# Design review: a nanobody against a LuxR family regulator

A tryptophan projecting from a helix was the most distinctive residue at the modelled binding site on this LuxR family transcriptional regulator from Pseudomonadota. The binder was a 118-residue nanobody. All structures and outcomes described here were computed, and none was checked by experiment.

Target sequence: MLGPGVDKGDLPKFTKRELDVLSWTSQGKTAWEVSVILGMSEKTVNFHLGNAMRKLGVTSKHQAVLKCVAAGLL

Starting nanobody: QVQLQESGGGLVQPGGSLRLSCAASGSIFSSPFAGWYRQVPGKERELVATILDSGITYFADSARGRFTISRGNAKNTVYLQMNNLKPEDTAVYYCWSLKGSYRARPTWGQGTQVTVSS

Modelled complex:
């Protein structure tokens, strides 16, 4: 159940790659582990995570995950 | 060192199925990551599926919904079940495994050819 005043509609639009990276990051996987799982370079994982963080207006992956979990996306 | 050997490739008609096997000289489940890549000549290898030692799986978009990945009872085998095969699935399929140490290099099999043609 989403908390008061937060839902998926309040989040920016993420690309498919950004969602994949956020999802695995929320499960505690490191960028290297995410790179292995998704079949992309660690640099590419960090690029997608950085873009997601920029869209969310946050400065850490922890904050990004928290915002997405609070909105029920993750 | 773990050695990987694929089998189960072959010629199949569109819509058909194949089951690929990857046999390891050691326990493949002792590696936290294993899976399948494929390569079309002239192109880079692309991920097909990953299976973690926890049993959690990931599939590339081209495979999702049509392929499944599993481990055998003996923990030395990884399978790729490919259903509803299409001509674009034609490729050499490689099994791989990867130890969990940071930036470890994957172990690759020799590859098995899958050809989907009428």
């Amino acid at each position: 159940m989403l908390g008061p005043g937060v839902d998926k509609g309040d989040l920016p639009k993420f690309t498919k790659r950004e969602l994949d990276v956020l999802s695995w990051t929320s499960q505690g996987k490191t960028a290297w582990e995410v790179s292995v799982i998704l079949g992309m370079s660690e640099k590419t994982v960090n690029f997608h995570l950085g873009n997601a963080m920029r869209k969310l207006g946050v400065t850490s992956k922890h904050q990004a995950v928290l915002k997405c979990v609070a909105a029920g996306l993750l | 060192q773990v050695q990987l050997q694929e089998s189960g490739g072959g010629l199949v008609q569109p819509g058909g199925s194949l089951r690929l096997s990857c046999a390891a000289s050691g326990s493949i489940f002792s590696s936290p990551f294993a899976g399948w890549y494929r390569q079309v000549p002239g192109k880079e290898r692309e991920l097909v599926a990953t299976i973690l030692d926890s049993g959690i799986t990931y599939f590339a978009d081209s495979a999702r919904g049509r392929f499944t990945i599993s481990r055998g009872n003996a923990k030395n085998t990884v399978y790729l079940q490919m259903n509803n095969l299409k001509p674009e699935d034609t490729a050499v399929y490689y099994c791989w495994s990867l130890k969990g140490s940071y930036r470890a290099r994957p172990t690759w099999g020799q590859g098995t050819q899958v050809t989907v043609s009428s």

Numbering runs sequentially along each chain rather than by an antibody scheme, and all mutations were made in the binder.

In the starting model, that tryptophan, target W32, lay against binder F33 from CDR1 and L98 and Y102 from CDR3. Target V36, I37 and L38 formed a neighbouring hydrophobic strip, covered by binder F33, L47, T50, L52, Y58, W96 and L98. The site also included target W24 and the charged K16, D20, E33 and E42.

## 1. Y58M

Modelling Y58M suggested poorer binding than the starting design. This CDR2 tyrosine had hydrogen-bonded to target D20 while resting on target I37 and L38. Methionine is hydrophobic but has neither the hydroxyl nor the rigid ring, and either loss may explain why the candidate could not be placed reliably on the target.

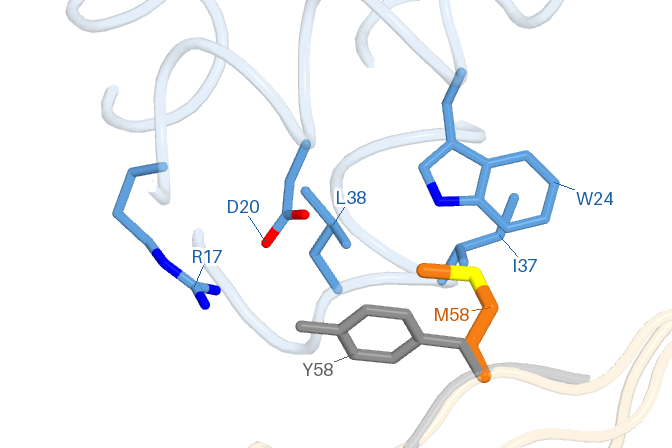
Y58M overlaid on the earlier pose, with the old side chain gray, the new one orange, and target R17, D20, W24, I37 and L38 blue. In every panel, a dashed line is a polar contact in that particular model; the text follows the consensus of the predictions, so the two can differ.

## 2. F33R and A104V

Applied to the starting design, F33R with A104V was predicted to disfavor binding. Binder F33 had touched target W32, E33, V36 and I37, whereas A104 in CDR3 only grazed target W32. No dependable complex emerged. Burying a charge among mostly nonpolar neighbours was a plausible cost, although the two mutations were not separated.

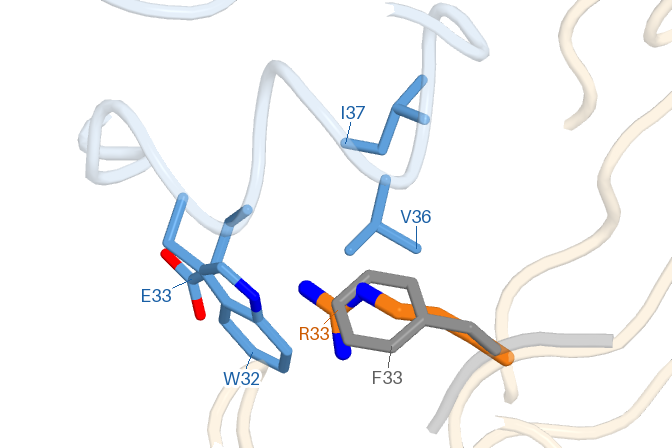
F33R overlaid on the earlier pose, beside target W32, E33, V36 and I37.

## 3. L98Q and G100L

The computed outcome of L98Q with G100L, both in CDR3, was a loss of engagement. Binder L98 had nestled against target W32 and V36, and G100 had brushed that tryptophan. The new binding mode was uncertain. Glutamine may have been too polar for this patch, or replacing glycine may have strained the loop.

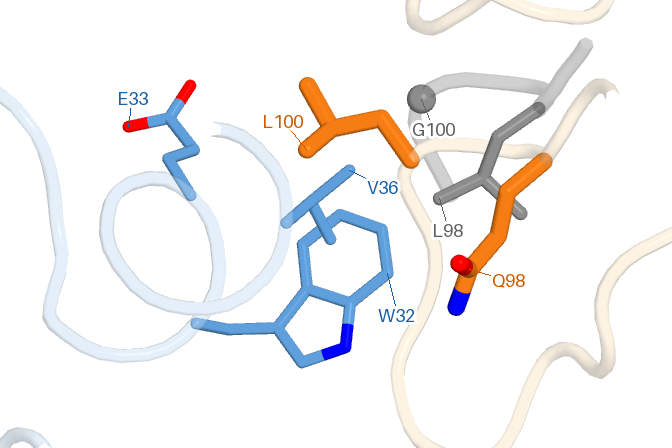
L98Q and G100L with target W32, E33 and V36.

## 4. Y58F and Y102I

Y58F with Y102I reduced predicted engagement relative to the starting design. Binder Y58 lost the hydroxyl that had bonded to target D20, while position 102 lost both its ring against target W32 and its hydroxyl for target E42. Removing two polar anchors could explain the lack of a settled pose, but neither mutation could be blamed alone.

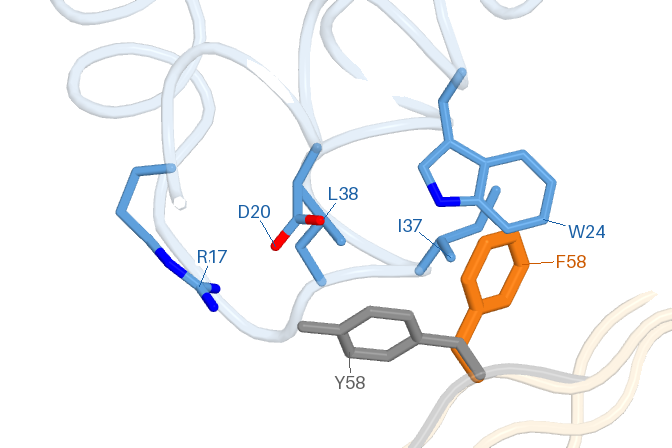
Y58F overlaid on the earlier pose, near target D20, I37 and L38.

## 5. Y102L

The consequence of Y102L for complex formation was a predicted loss. Tyrosine at this CDR3 position had both leaned on target W32 and hydrogen-bonded to target E42. Leucine could at most supply the packing, and the model found no convincing arrangement. Hydrophobicity alone seemed insufficient here.

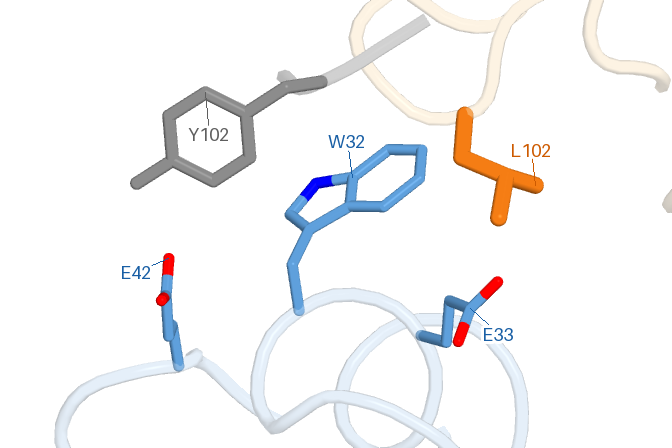
Y102L overlaid on the earlier pose, beside target W32, E33 and E42.

## 6. S101Y

The candidate with S101Y was a weaker predicted binder than the starting design. This CDR3 serine had made only glancing contact with target W32, and the tyrosine variant had no well-defined pose. A large ring may have disturbed the loop, but the contacts did not establish a cause.

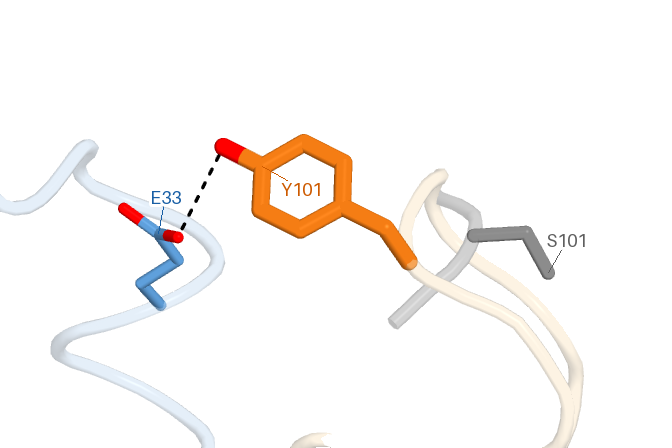
S101Y with target E33.

## 7. G100A and Y102I

Evaluating G100A with Y102I suggested poorer binding. Binder G100 had skimmed target W32, while Y102 had engaged both target W32 and E42. The candidate's placement was unreliable. Isoleucine, like leucine, cannot hydrogen-bond to glutamate through its side chain, which offered one explanation, though alanine may also have restricted the loop.

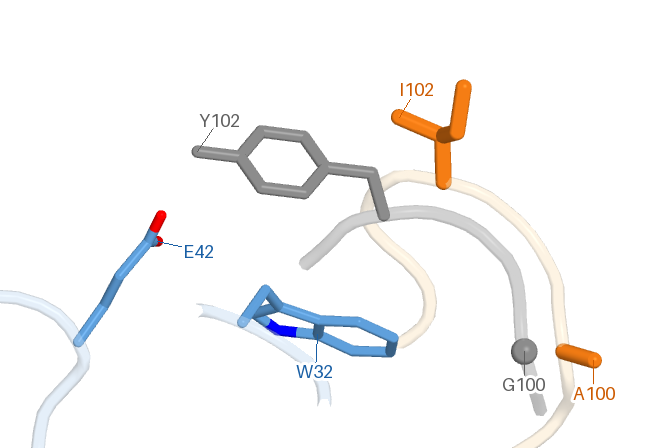
Y102I and G100A overlaid on the earlier pose, near target W32 and E42.

## 8. T50L

Introduced alone, T50L disfavored binding in the model. This CDR2 threonine had packed against target I37 and hydrogen-bonded to its backbone. Leucine is larger and lacks a hydroxyl, so it probably left that backbone group without a partner and may have crowded it. No trustworthy pose remained.

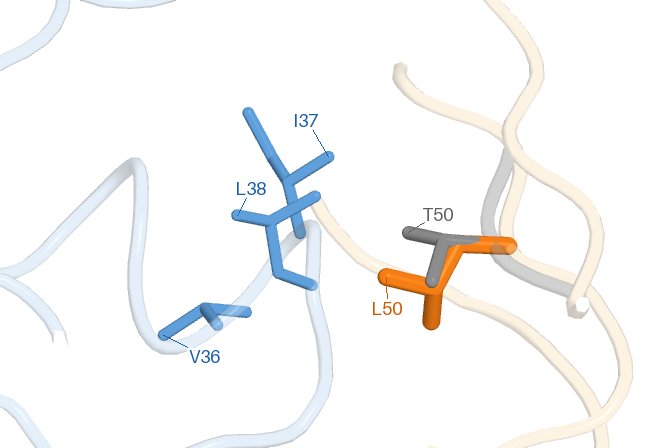
T50L overlaid on the earlier pose, against target V36, I37 and L38.

## 9. T50F and Y58L

For T50F with Y58L, the predicted result was a loss of engagement. The original CDR2 residues had both contacted target I37, with T50 bonding to its backbone and Y58 to target D20. Neither replacement could make those bonds, and the complex was poorly defined. This agreed with the single mutations at both positions, without showing which mattered more.

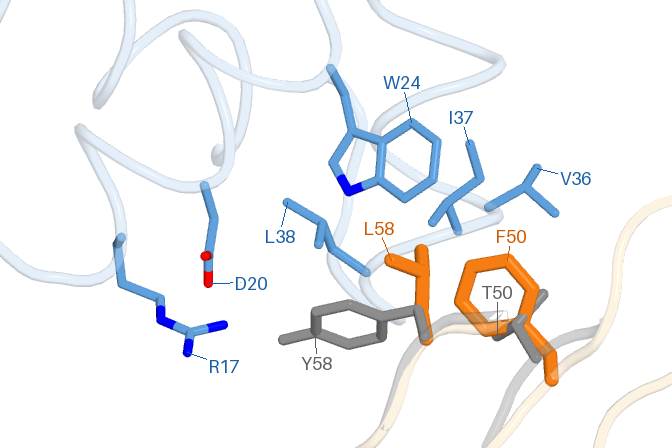
Y58L and T50F overlaid on the earlier pose, near target D20, V36, I37 and L38.

## 10. Y102R

Y102R improved predicted engagement over the starting design and was carried forward. Arginine kept the packing on target W32 and replaced the hydrogen bond to target E42 with a salt bridge. Its long chain and flat, positively charged end can lie along an aromatic ring while pairing with a carboxylate, which probably explained why it suited a position where leucine had not.

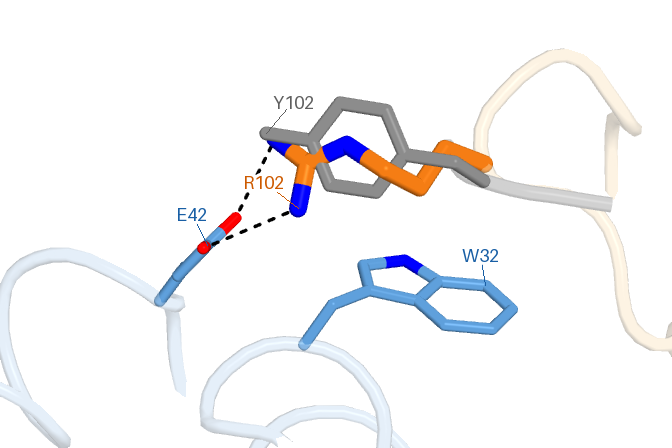
Y102R with target W32 and E42.

## 11. T50V

T50V brought a large predicted loss in complex formation against the best design so far, which now carried R102. Valine is nearly the shape of threonine but has a methyl in place of the hydroxyl that had bonded to the backbone of target I37. That so small a change left no credible pose pointed to the hydrogen bond as the important feature.

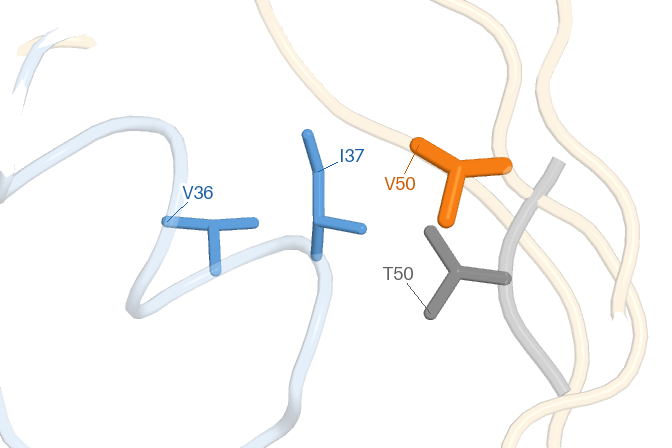
T50V with target V36 and I37.

## 12. K99L

The K99L candidate was predicted to bind far more weakly than the best design so far. This CDR3 lysine had scarcely reached target W32, yet its replacement left the binding mode unresolved. The direct contacts did not explain a loss of this size.

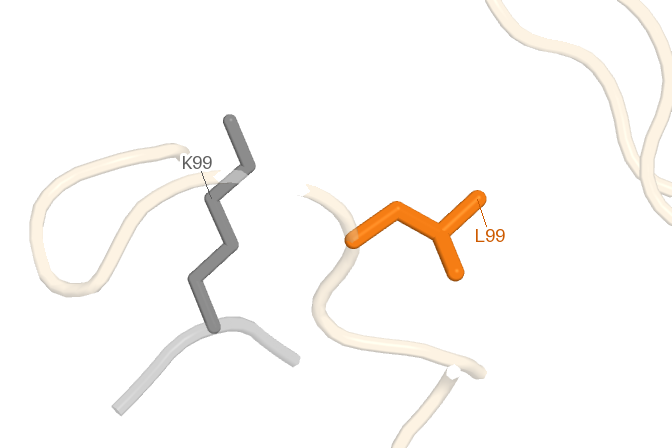
K99L overlaid on the earlier pose, with no target residue near enough to draw.

## 13. F33Y and P106Y

Modelling F33Y with P106Y suggested better binding, and both joined R102 in the best design so far. In CDR1, Y33 retained the ring's contacts with target W32, V36 and I37 and added a hydrogen bond to target E33. In CDR3, P106 had made no consistent contact, whereas Y106 lightly touched target V36. The new hydrogen bond was an attractive explanation, but the gain belonged to the pair.

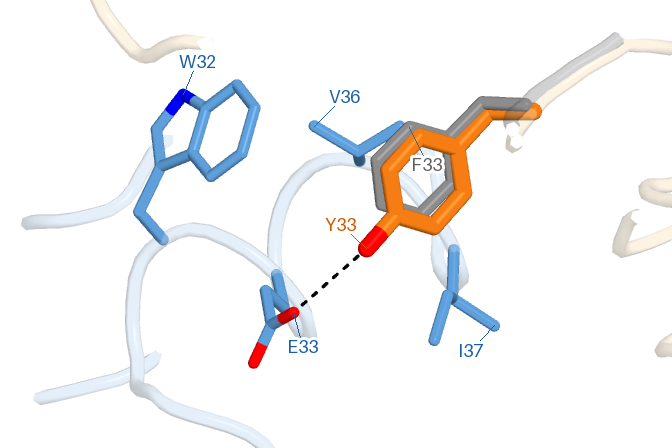
F33Y with target W32, E33, V36 and I37.

## 14. Y58F and R102V

Applied to the best design so far, Y58F with R102V was predicted to disfavor binding strongly. Phenylalanine could not hydrogen-bond to target D20, and valine offered neither arginine's charge for target E42 nor its reach along target W32. The model settled on no clear complex. As in candidate 4, the cost of removing the Y58 hydroxyl was not isolated.

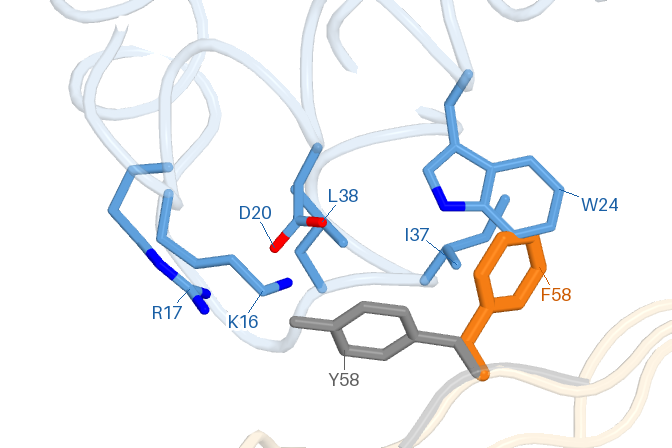
Y58F overlaid on the earlier pose, beside target D20, W24, I37 and L38.

## 15. T50W

The computed outcome of T50W was a large loss of engagement. The compact threonine at target I37 gave way to a bulky indole, and no reliable pose was found. Tryptophan can donate a hydrogen bond, but probably could not do so from threonine's position close to the target backbone.

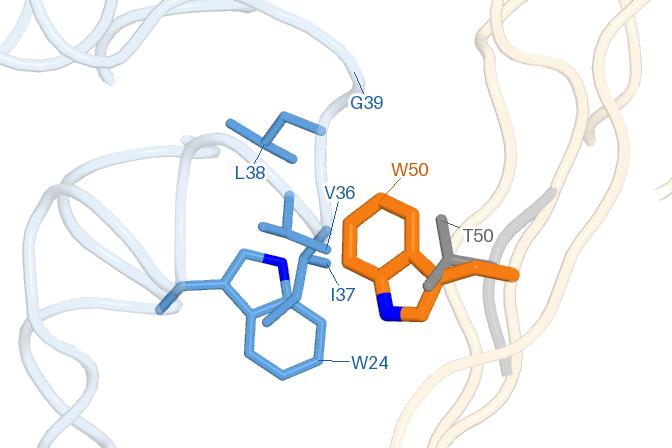
T50W overlaid on the earlier pose, near target W24, V36, I37, L38 and G39.

## 16. I56L

I56L improved predicted engagement relative to the best design so far and was kept. Both side chains at this CDR2 position rested on target W24. Moving the branch point farther from the backbone may have let leucine fit the indole better, although the unchanged contact partner left the reason open.

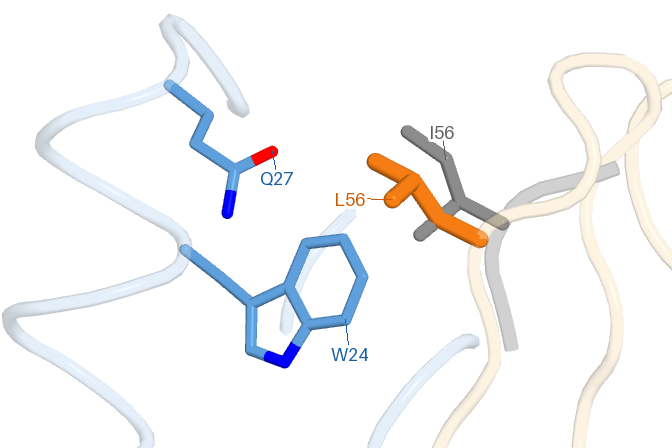
I56L with target W24 and Q27.

## 17. Y106L

Y106L caused a large predicted loss in complex formation. Binder Y106 had only brushed target V36, too little contact to explain why the leucine variant lacked a secure pose. The tyrosine may have supported the conformation of CDR3. This result also cautioned against crediting candidate 13 entirely to F33Y.

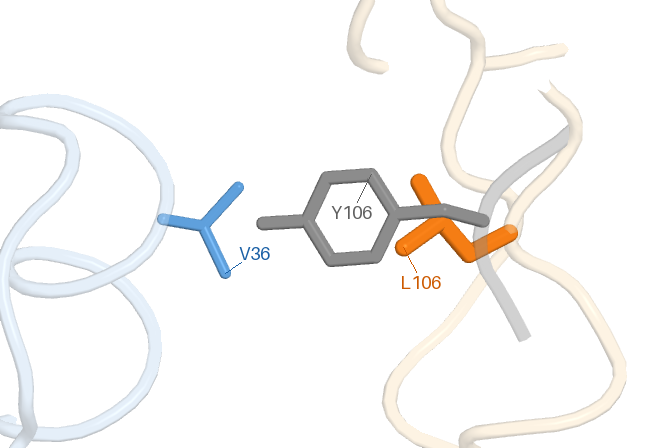
Y106L overlaid on the earlier pose, beside target V36.

## 18. Y33M

With Y33M, the candidate was a far weaker predicted binder than the best design so far. In that design, binder Y33 had hydrogen-bonded to target E33 and lain against target V36 and I37. Methionine gave no dependable placement, suggesting that a flexible nonpolar chain could not stand in for a ring bearing a hydroxyl.

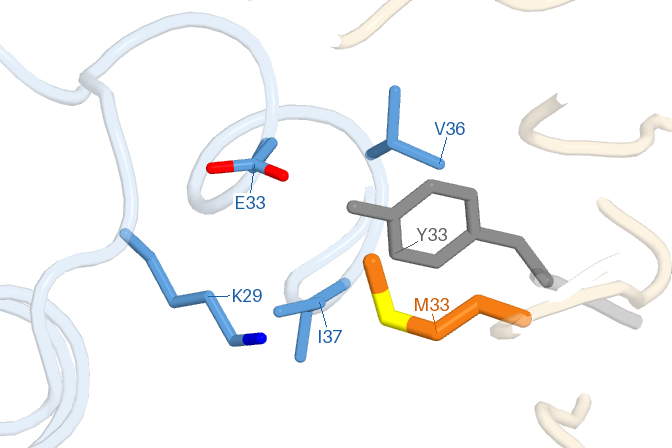
Y33M with target K29, E33, V36 and I37.

## 19. Y33V and R102F

Evaluating Y33V with R102F suggested much poorer binding. Valine could not keep the hydrogen bond to target E33 and offered less surface to target V36 and I37. Phenylalanine might have suited target W32 but could not form a salt bridge with target E42. The pose was uncertain, and either mutation could have been responsible.

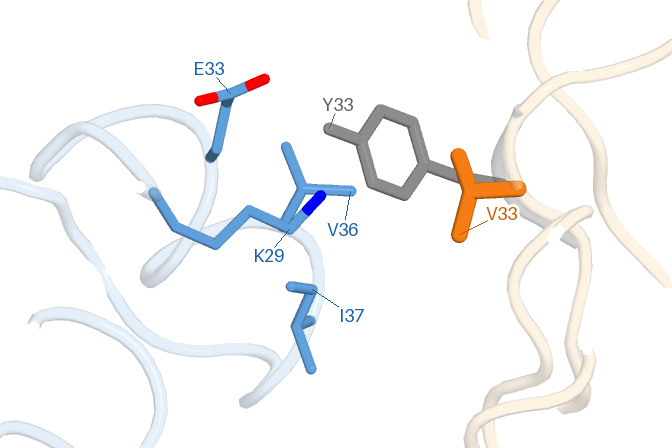
Y33V overlaid on the earlier pose, near target K29, E33, V36 and I37.

## The resulting design

Candidate 16 was the best overall, carrying F33Y, I56L, Y102R and P106Y. Its predicted binding was far better than that of the starting design, and its interface was modelled with confidence.

Final nanobody: QVQLQESGGGLVQPGGSLRLSCAASGSIFSSPYAGWYRQVPGKERELVATILDSGLTYFADSARGRFTISRGNAKNTVYLQMNNLKPEDTAVYYCWSLKGSRRARYTWGQGTQVTVSS

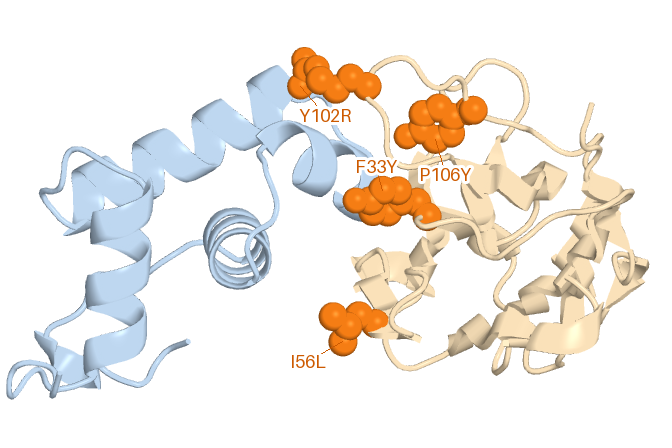
The whole final complex, with the target pale blue, the binder pale orange and the side chains that differ from the start as orange spheres.

## What this target wants from a binder

The predictions favored side chains that combined packing with a polar interaction. Binder R102 lay on target W32 and paired with target E42. Binder Y33 covered target V36 and I37 while bonding to target E33, and binder Y58 covered target I37 and L38 while bonding to target D20. At binder position 50, the small, hydroxyl-bearing threonine reached the backbone of target I37 and was preferred to every replacement tried.

Hydrophobic contacts surrounded these anchors. Leucine was favored over isoleucine at binder position 56, against target W24. Binder L47, L52, W96 and L98 completed the packing, although the first three were never varied and L98 was changed only in a pair. Also unexplored were binder D61, whose salt bridge had shifted from target K16 to R17 by the final model, and binder R64, which sat near the like-charged target K16.

The predictions argued against trading the polar groups at binder positions 33, 50, 58 and 102 for purely hydrophobic side chains, and against adding bulk at position 50. They also favored retaining binder K99, S101 and Y106: each made little contact with the target, yet a single mutation at any of these CDR3 positions lowered predicted binding.